The starting design was a 120-residue nanobody against the ferric uptake regulation protein, a bacterial regulator of iron supply. It sat near the target's N-terminus, across two helices and the loop between them.

Target: MINFIEILKEHKIAPSLQRIKILEYLHNYKTHPTADMIYKALIDEIPTLSKTTVYNTLKTFVEKGILAELSLFENEVRYEYNTEPHIHFKCVNCGKIFDISASYECLKNKDVDGHKVLEHHINLKGICKNCRKKER

Starting nanobody: QVQLQESGGGLVQAGGSLRLSCAASGSIPDNYLVGWYRQAPGKQRELVAAIDSDGLTLYANSVKGRFTISRDNAANTVYLQMNSLKPEDTAVYYCNVFEWDEDDDEDEYWGQGTQVTVSS

Folding the sequences together gives this model.
Amino acid sequence: MINFIEILKEHKIAPSLQRIKILEYLHNYKTHPTADMIYKALIDEIPTLSKTTVYNTLKTFVEKGILAELSLFENEVRYEYNTEPHIHFKCVNCGKIFDISASYECLKNKDVDGHKVLEHHINLKGICKNCRKKER
Amino acid sequence: QVQLQESGGGLVQAGGSLRLSCAASGSIPDNYLVGWYRQAPGKQRELVAAIDSDGLTLYANSVKGRFTISRDNAANTVYLQMNSLKPEDTAVYYCNVFEWDEDDDEDEYWGQGTQVTVSS
């Protein structure tokens, strides 16, 4: 069992149970949720949970380095626990975001046209394999 | 400063019940998390159940449906009701209080532990 209390303590975050439940959700579900999705997933278990608490908790987790904030696609902010560099794929049919393990050699470039590169982000849009299976 | 006194441990047959108590001395702050942890011989200490200042609870999967954590704020006491006990529940059980203020200044306190032994 993962000790979420210790994870929060290591990042200097007081371990309220609402914060623990939010972190557990993101650790267990790799669906790249929005704040609203997290709220809806937890409100039945935590009837006193507010959207403001979810938003502020996620902001704190990003500021303290537990989560990455994904503003990679128009119109919404997503969150993920995994901070390793990887490629994101968004299905334009179902809206799901997938992690892609493809190797792109340009991700290793530290210099481009004389510019020092600090970060790489690769975002793909298309139709996911499940949505492609809608074929008759 | 908070001091913790656990009680209620002992020897019980499988299928039996015990109720652990963790009584706190001193003032309890507005923000806290009280946890029951257990440590079996040769194993790492693990969280069993927790309850926070809002009354929200958390349980380890191995004890869900059998254990219930509750609190009595007037007595400054947290309880762990342990039903349907199994030999694998045999361990020393520790009460833990973690507290913080608005600036996330944190203090942590541990009890001495109470032995729970479940015989087959």

Numbering runs sequentially along each chain, without an antibody scheme. The binder's Leu33 in CDR1, and Asp52, Leu56 and Leu58 in CDR2, surrounded target Leu17. In CDR3, Trp100 lay against target Ala14, Pro15 and Ser16, and Glu108 formed a salt bridge with target Lys9. All structures and binding effects here are computed predictions, not experimental findings.

## Positions 52 and 57

With glutamate in place of Asp52 and arginine in place of Thr57, predicted affinity was far lower. Asp52 had hydrogen-bonded to the backbone of target Leu17, while Thr57 only grazed the target. The mutant could not be placed reliably, perhaps because glutamate was too long for that spot.

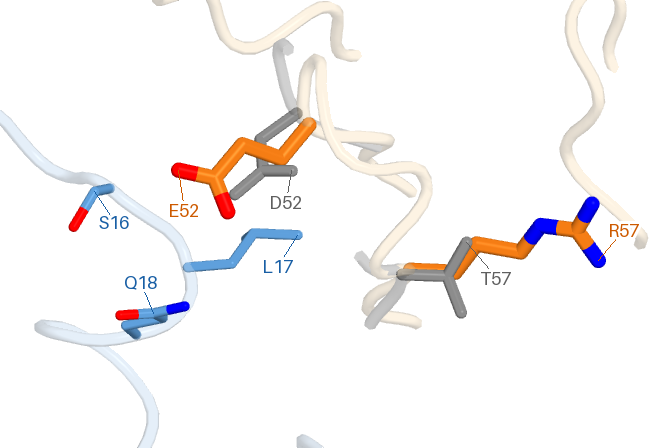
Glu52 and Arg57 near target Ser16, Leu17 and Gln18, with old side chains gray, new ones orange and target residues blue. Each close-up shows one of several predicted models, with close polar atoms joined by dashes; a bond that most other predictions lack is treated as absent in the text.

## Positions 104 and 106

Our model estimated that asparagine in place of Asp104 and valine in place of Glu106 boosted binding. Both CDR3 acids had merely brushed the target. Val106 now rested on target Ala14, a plausible nonpolar match, while Asn104 found no lasting partner. Both substitutions were kept.

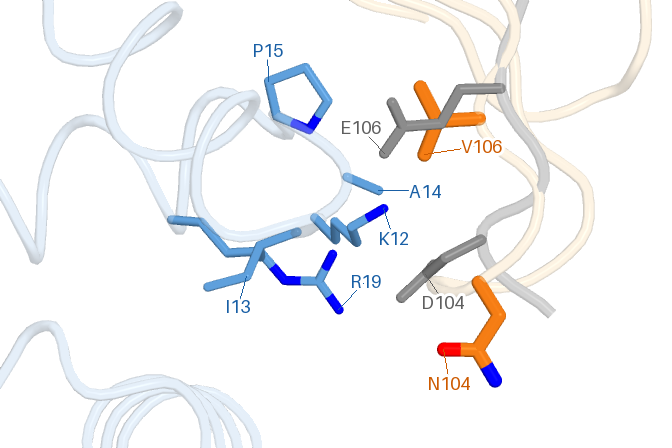
Asn104 and Val106 with target Lys12 through Pro15 and Arg19.

## Positions 33, 56 and 100

The mutant with phenylalanine in place of Leu33, proline in place of Leu56 and histidine in place of Trp100 was predicted to lose much affinity against the best design so far. Both leucines had touched target Leu17, and Trp100 had covered the adjoining loop. No convincing binding position emerged, and no single substitution can be blamed.

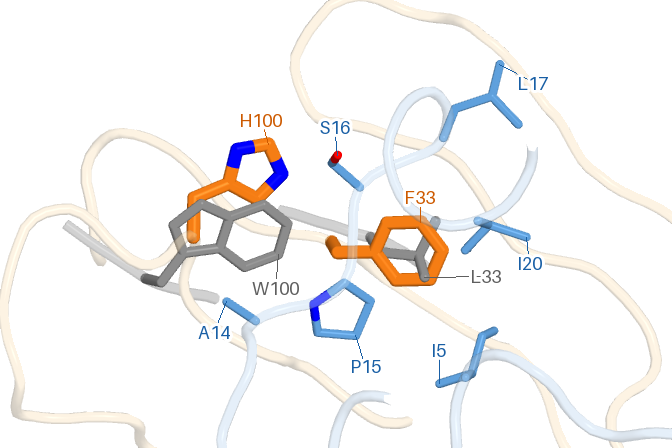
Phe33 and His100 with target Ile5, Ala14 through Leu17, and Ile20.

## Positions 100 and 106

Leucine in place of both Trp100 and Val106 made for a far worse predicted binder. The old side chains had shared target Ala14, and the mutant's placement was uncertain. Leucine may have been a poor stand-in for tryptophan's broad, flat ring.

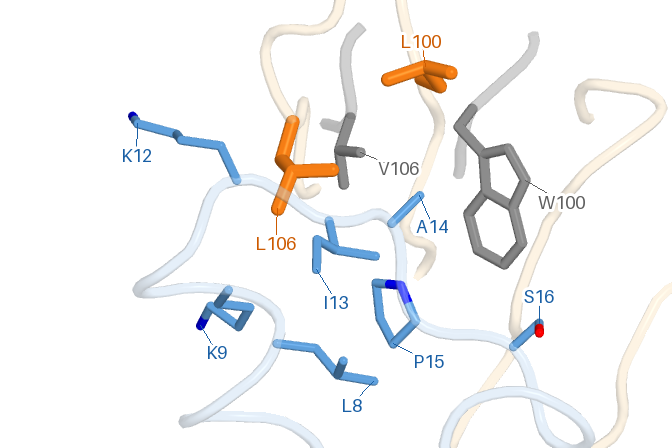
Leu100 and Leu106 beside target Lys9 and Lys12 through Ser16.

## Positions 52 and 108

Glutamate in place of Asp52 and alanine in place of Glu108 were expected to strongly disfavor complex formation. Asp52 had sat against target Leu17, and alanine cannot reproduce Glu108's salt bridge to target Lys9. Either could have mattered, but there was no dependable structure to inspect.

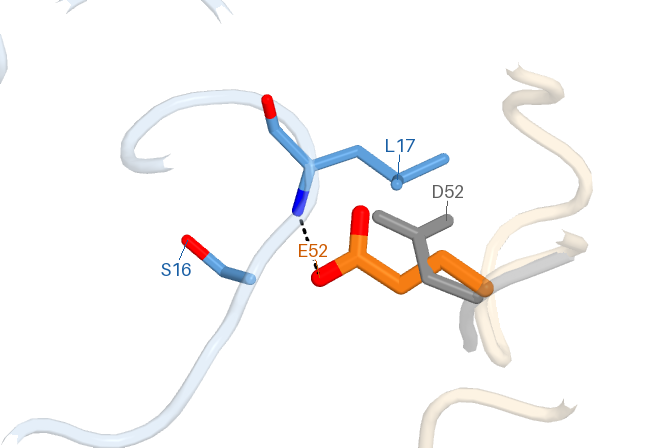
Glu52 beside target Ser16 and Leu17.

## Positions 33, 50 and 108

After tyrosine went in place of Leu33, glycine in place of Ala50 and arginine in place of Glu108, computed affinity fell sharply. Leu33 had contacted target Ile5, Pro15 and Leu17, while Ala50 was peripheral. The complex was poorly defined, though tyrosine may have crowded that patch and arginine may have repelled target Lys9.

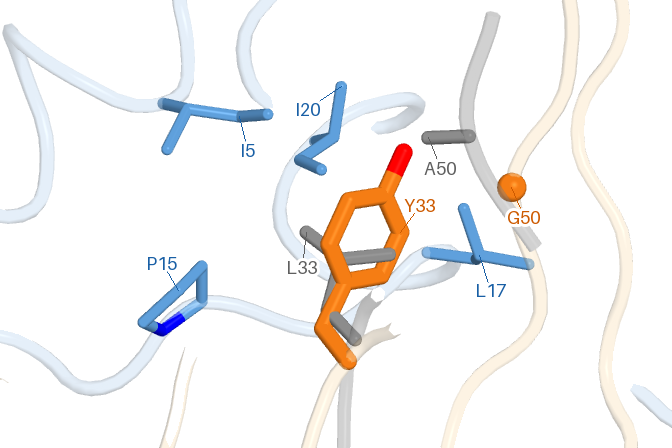
Tyr33 and Gly50 with target Ile5, Pro15, Leu17 and Ile20.

## Positions 100 and 108

By our model's estimate, tyrosine in place of Trp100 and aspartate in place of Glu108 diminished binding. Asp108 preserved the salt bridge to target Lys9, but Tyr100 reached only target Ala14, giving up Pro15 and Ser16. The smaller ring therefore seemed the likelier cause.

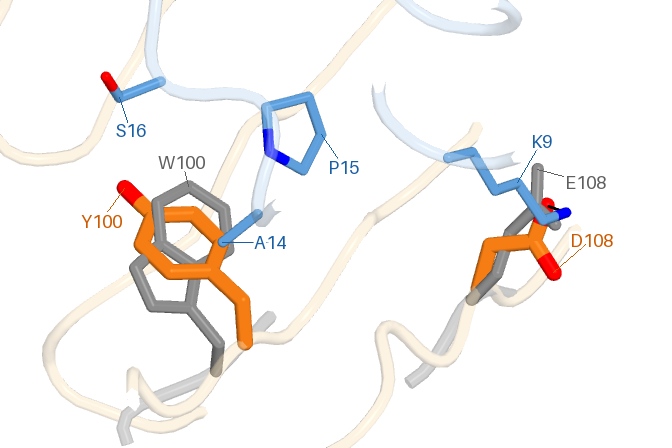
Tyr100 and Asp108 with target Lys9 and Ala14 through Ser16.

## Positions 56 and 103

The mutant with aspartate in place of Leu56 and proline in place of Asp103 was predicted to lose affinity. Asp56 traded nonpolar contact with target Leu17 and Ile46 for a hydrogen bond to target Thr48, probably a poor exchange. Asp103's salt bridge to target Arg19 also vanished, although binder Glu102 took over that pairing.

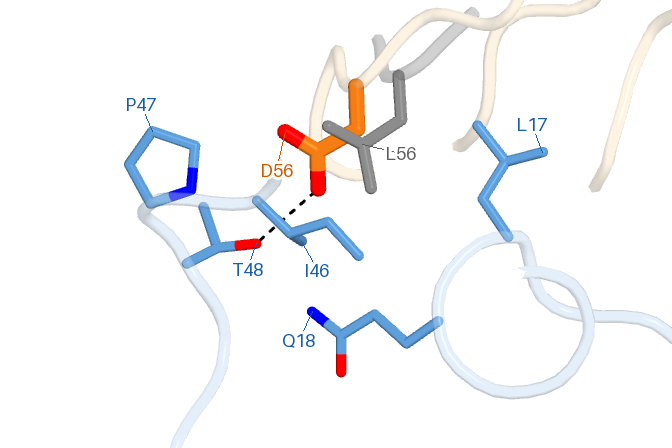
Asp56 with target Leu17, Gln18, Ile46 and Thr48.

## Positions 98 and 104

Against the target, asparagine in place of Phe98 and glutamate in place of Asn104 made for a better modelled binder. Phe98 had leaned on target Ile5, Lys9 and Pro15, whereas Asn98 kept to Lys9 and hydrogen-bonded to it. Unlike the unpartnered Asn104, Glu104 made a hydrogen bond to the backbone of target Ala14 and a salt bridge with target Arg19, so its reach and charge plausibly helped. Both substitutions were carried forward.

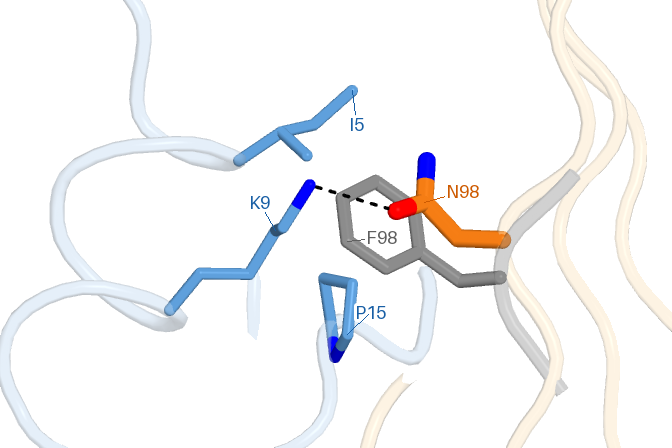
Asn98 with target Ile5, Lys9 and Pro15.

## Positions 51, 56 and 99

Asparagine in place of Ile51, isoleucine in place of Leu56 and threonine in place of Glu99 were predicted to favor complex formation. Ile56 still met target Leu17, Gln18 and Ile46, but no longer Lys21. Position 51 stayed marginal and 99 stayed without a partner.

Elsewhere, binder Tyr37, Leu47 and Ala50 gained contact with target Ile2, Met1 and Leu17, respectively, while hydrogen bonds to target Lys9 and Lys21 disappeared. These shifts pointed to no single cause. All three substitutions joined the best design so far.

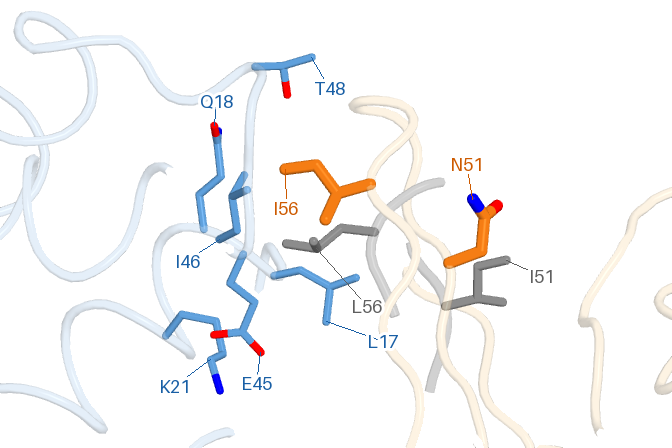
Ile56 and Asn51 with target Leu17, Gln18, Lys21 and Ile46.

## Positions 98 and 100

With tryptophan in place of Asn98 and lysine in place of Trp100, predicted affinity was much lower. Asn98 had by now only skimmed the target, but Trp100 still covered target Ala14 through Ser16. No trustworthy arrangement appeared, suggesting that a ring at 98 could not replace the one at 100.

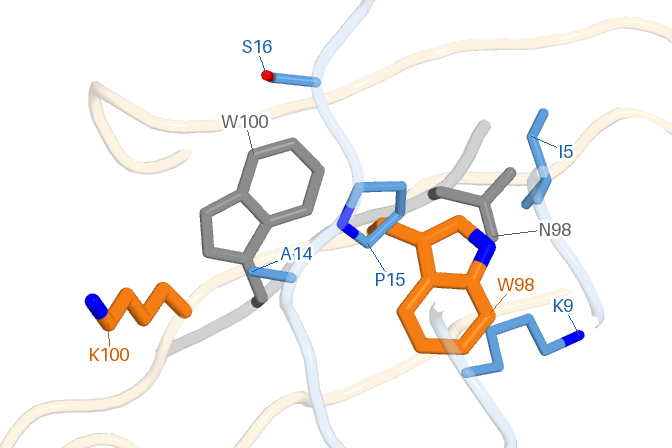
Trp98 and Lys100 with target Ile5, Lys9 and Ala14 through Ser16.

## Positions 50 and 52

Our model estimated that serine in place of Ala50 and histidine in place of Asp52 greatly diminished binding. Both originals had pressed against target Leu17, with Asp52 also hydrogen-bonding to its backbone. The mutant's position was unresolved, but a bulky ring and an added hydroxyl may have fitted poorly there.

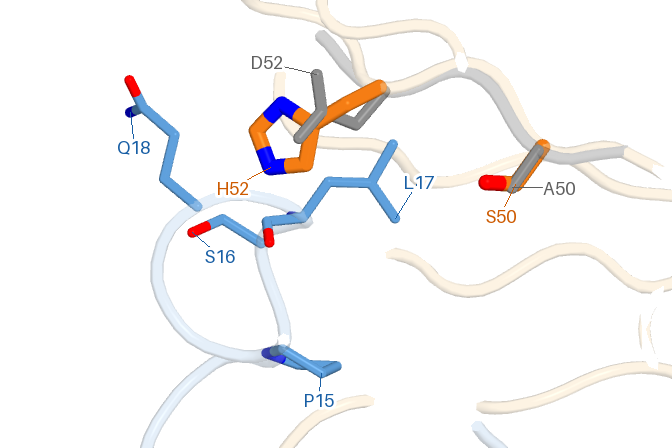
His52 and Ser50, overlaid on the earlier design's pose, with target Pro15 through Gln18.

## Positions 56, 99 and 107

The mutant with leucine in place of Ile56, glutamate in place of Thr99 and glutamate in place of Asp107 was expected to lose affinity. Leu56 touched the same target residues as Ile56, and positions 99 and 107 remained unengaged, so local contacts did not explain the drop. Farther off, binder Tyr37 lost target Ile2 and binder Leu58 lost target Glu45, though binder Asn98 regained its hydrogen bond.

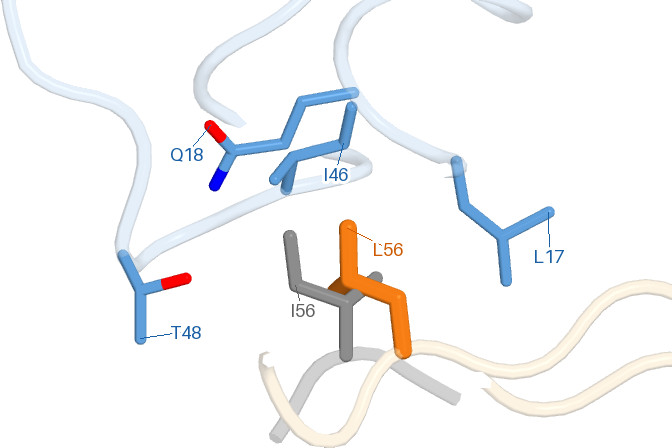
Leu56 with target Leu17, Gln18, Ile46 and Thr48.

## Positions 51, 104 and 106

Serine in place of Asn51, aspartate in place of Glu104 and glycine in place of Val106 made for a far worse predicted binder. Asp104 kept the charge but lost target Ala14 and Arg19, probably for lack of reach. Gly106 gave up valine's packing against target Lys9 and Pro15, while position 51 remained at the fringe.

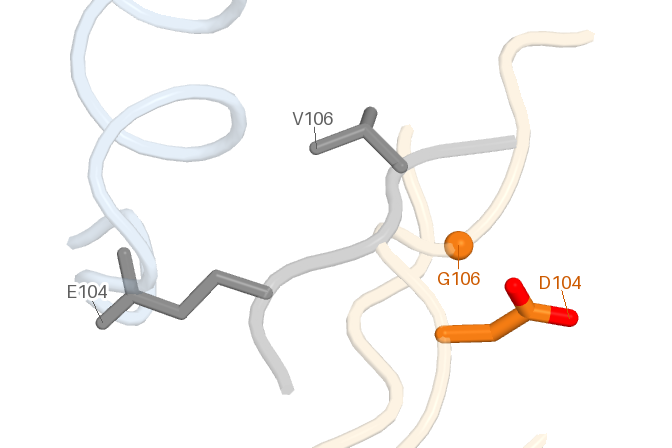
Asp104 and Gly106, with the earlier binder overlaid on the mutant's pose.

## Positions 52 and 104

Leucine in place of Asp52 and aspartate in place of Glu104 likely disfavored complex formation, according to the model. The nanobody sat differently, with Leu52 against target Ile5 and Ser16 and the hydrogen bond to target Leu17 gone. Asp104 again failed to hold target Ala14 and Arg19, so either loss could have contributed.

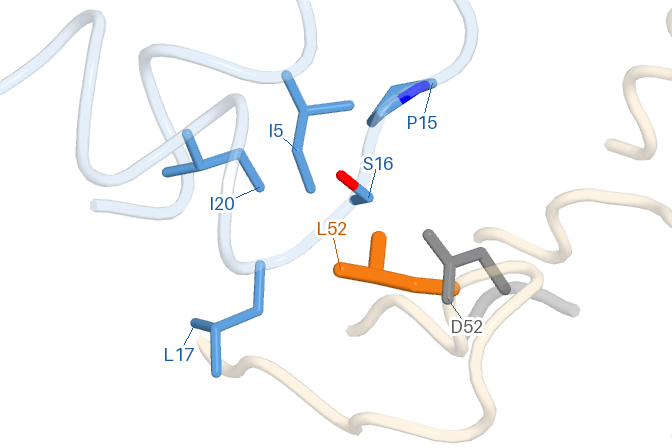
Leu52 with target Ile5, Ser16 and Leu17, the earlier binder overlaid on the mutant's pose.

## What this target wants

The best design overall carried Asn51, Ile56, Asn98, Thr99, Glu104 and Val106. It was predicted to bind far better than the start, with moderate confidence in the modelled interface.

Final nanobody: QVQLQESGGGLVQAGGSLRLSCAASGSIPDNYLVGWYRQAPGKQRELVAANDSDGITLYANSVKGRFTISRDNAANTVYLQMNSLKPEDTAVYYCNVNTWDEDEDVDEYWGQGTQVTVSS

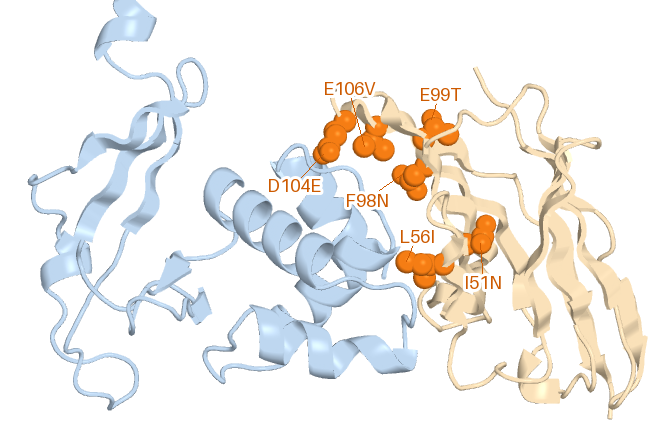
The final complex, with the target pale blue, the binder pale orange and side chains that differ from the start as orange spheres.

The predictions favor a nonpolar cradle for target Leu17, built from binder Leu33, Ala50, Ile56 and Leu58, with a short aspartate at 52 to hydrogen-bond to its backbone. In CDR3, they favor tryptophan at 100 across the target loop, glutamate at 104 to reach target Ala14 and Arg19, valine at 106 against target Lys9 and Pro15, and an acid at 108 facing that lysine.

They argue against replacing Asp52 or Trp100, putting an aromatic ring at 33 or a charge or proline at 56, shortening Glu104, and removing the negative charge at 108. Because every mutant combined substitutions, each of these preferences remains an inference.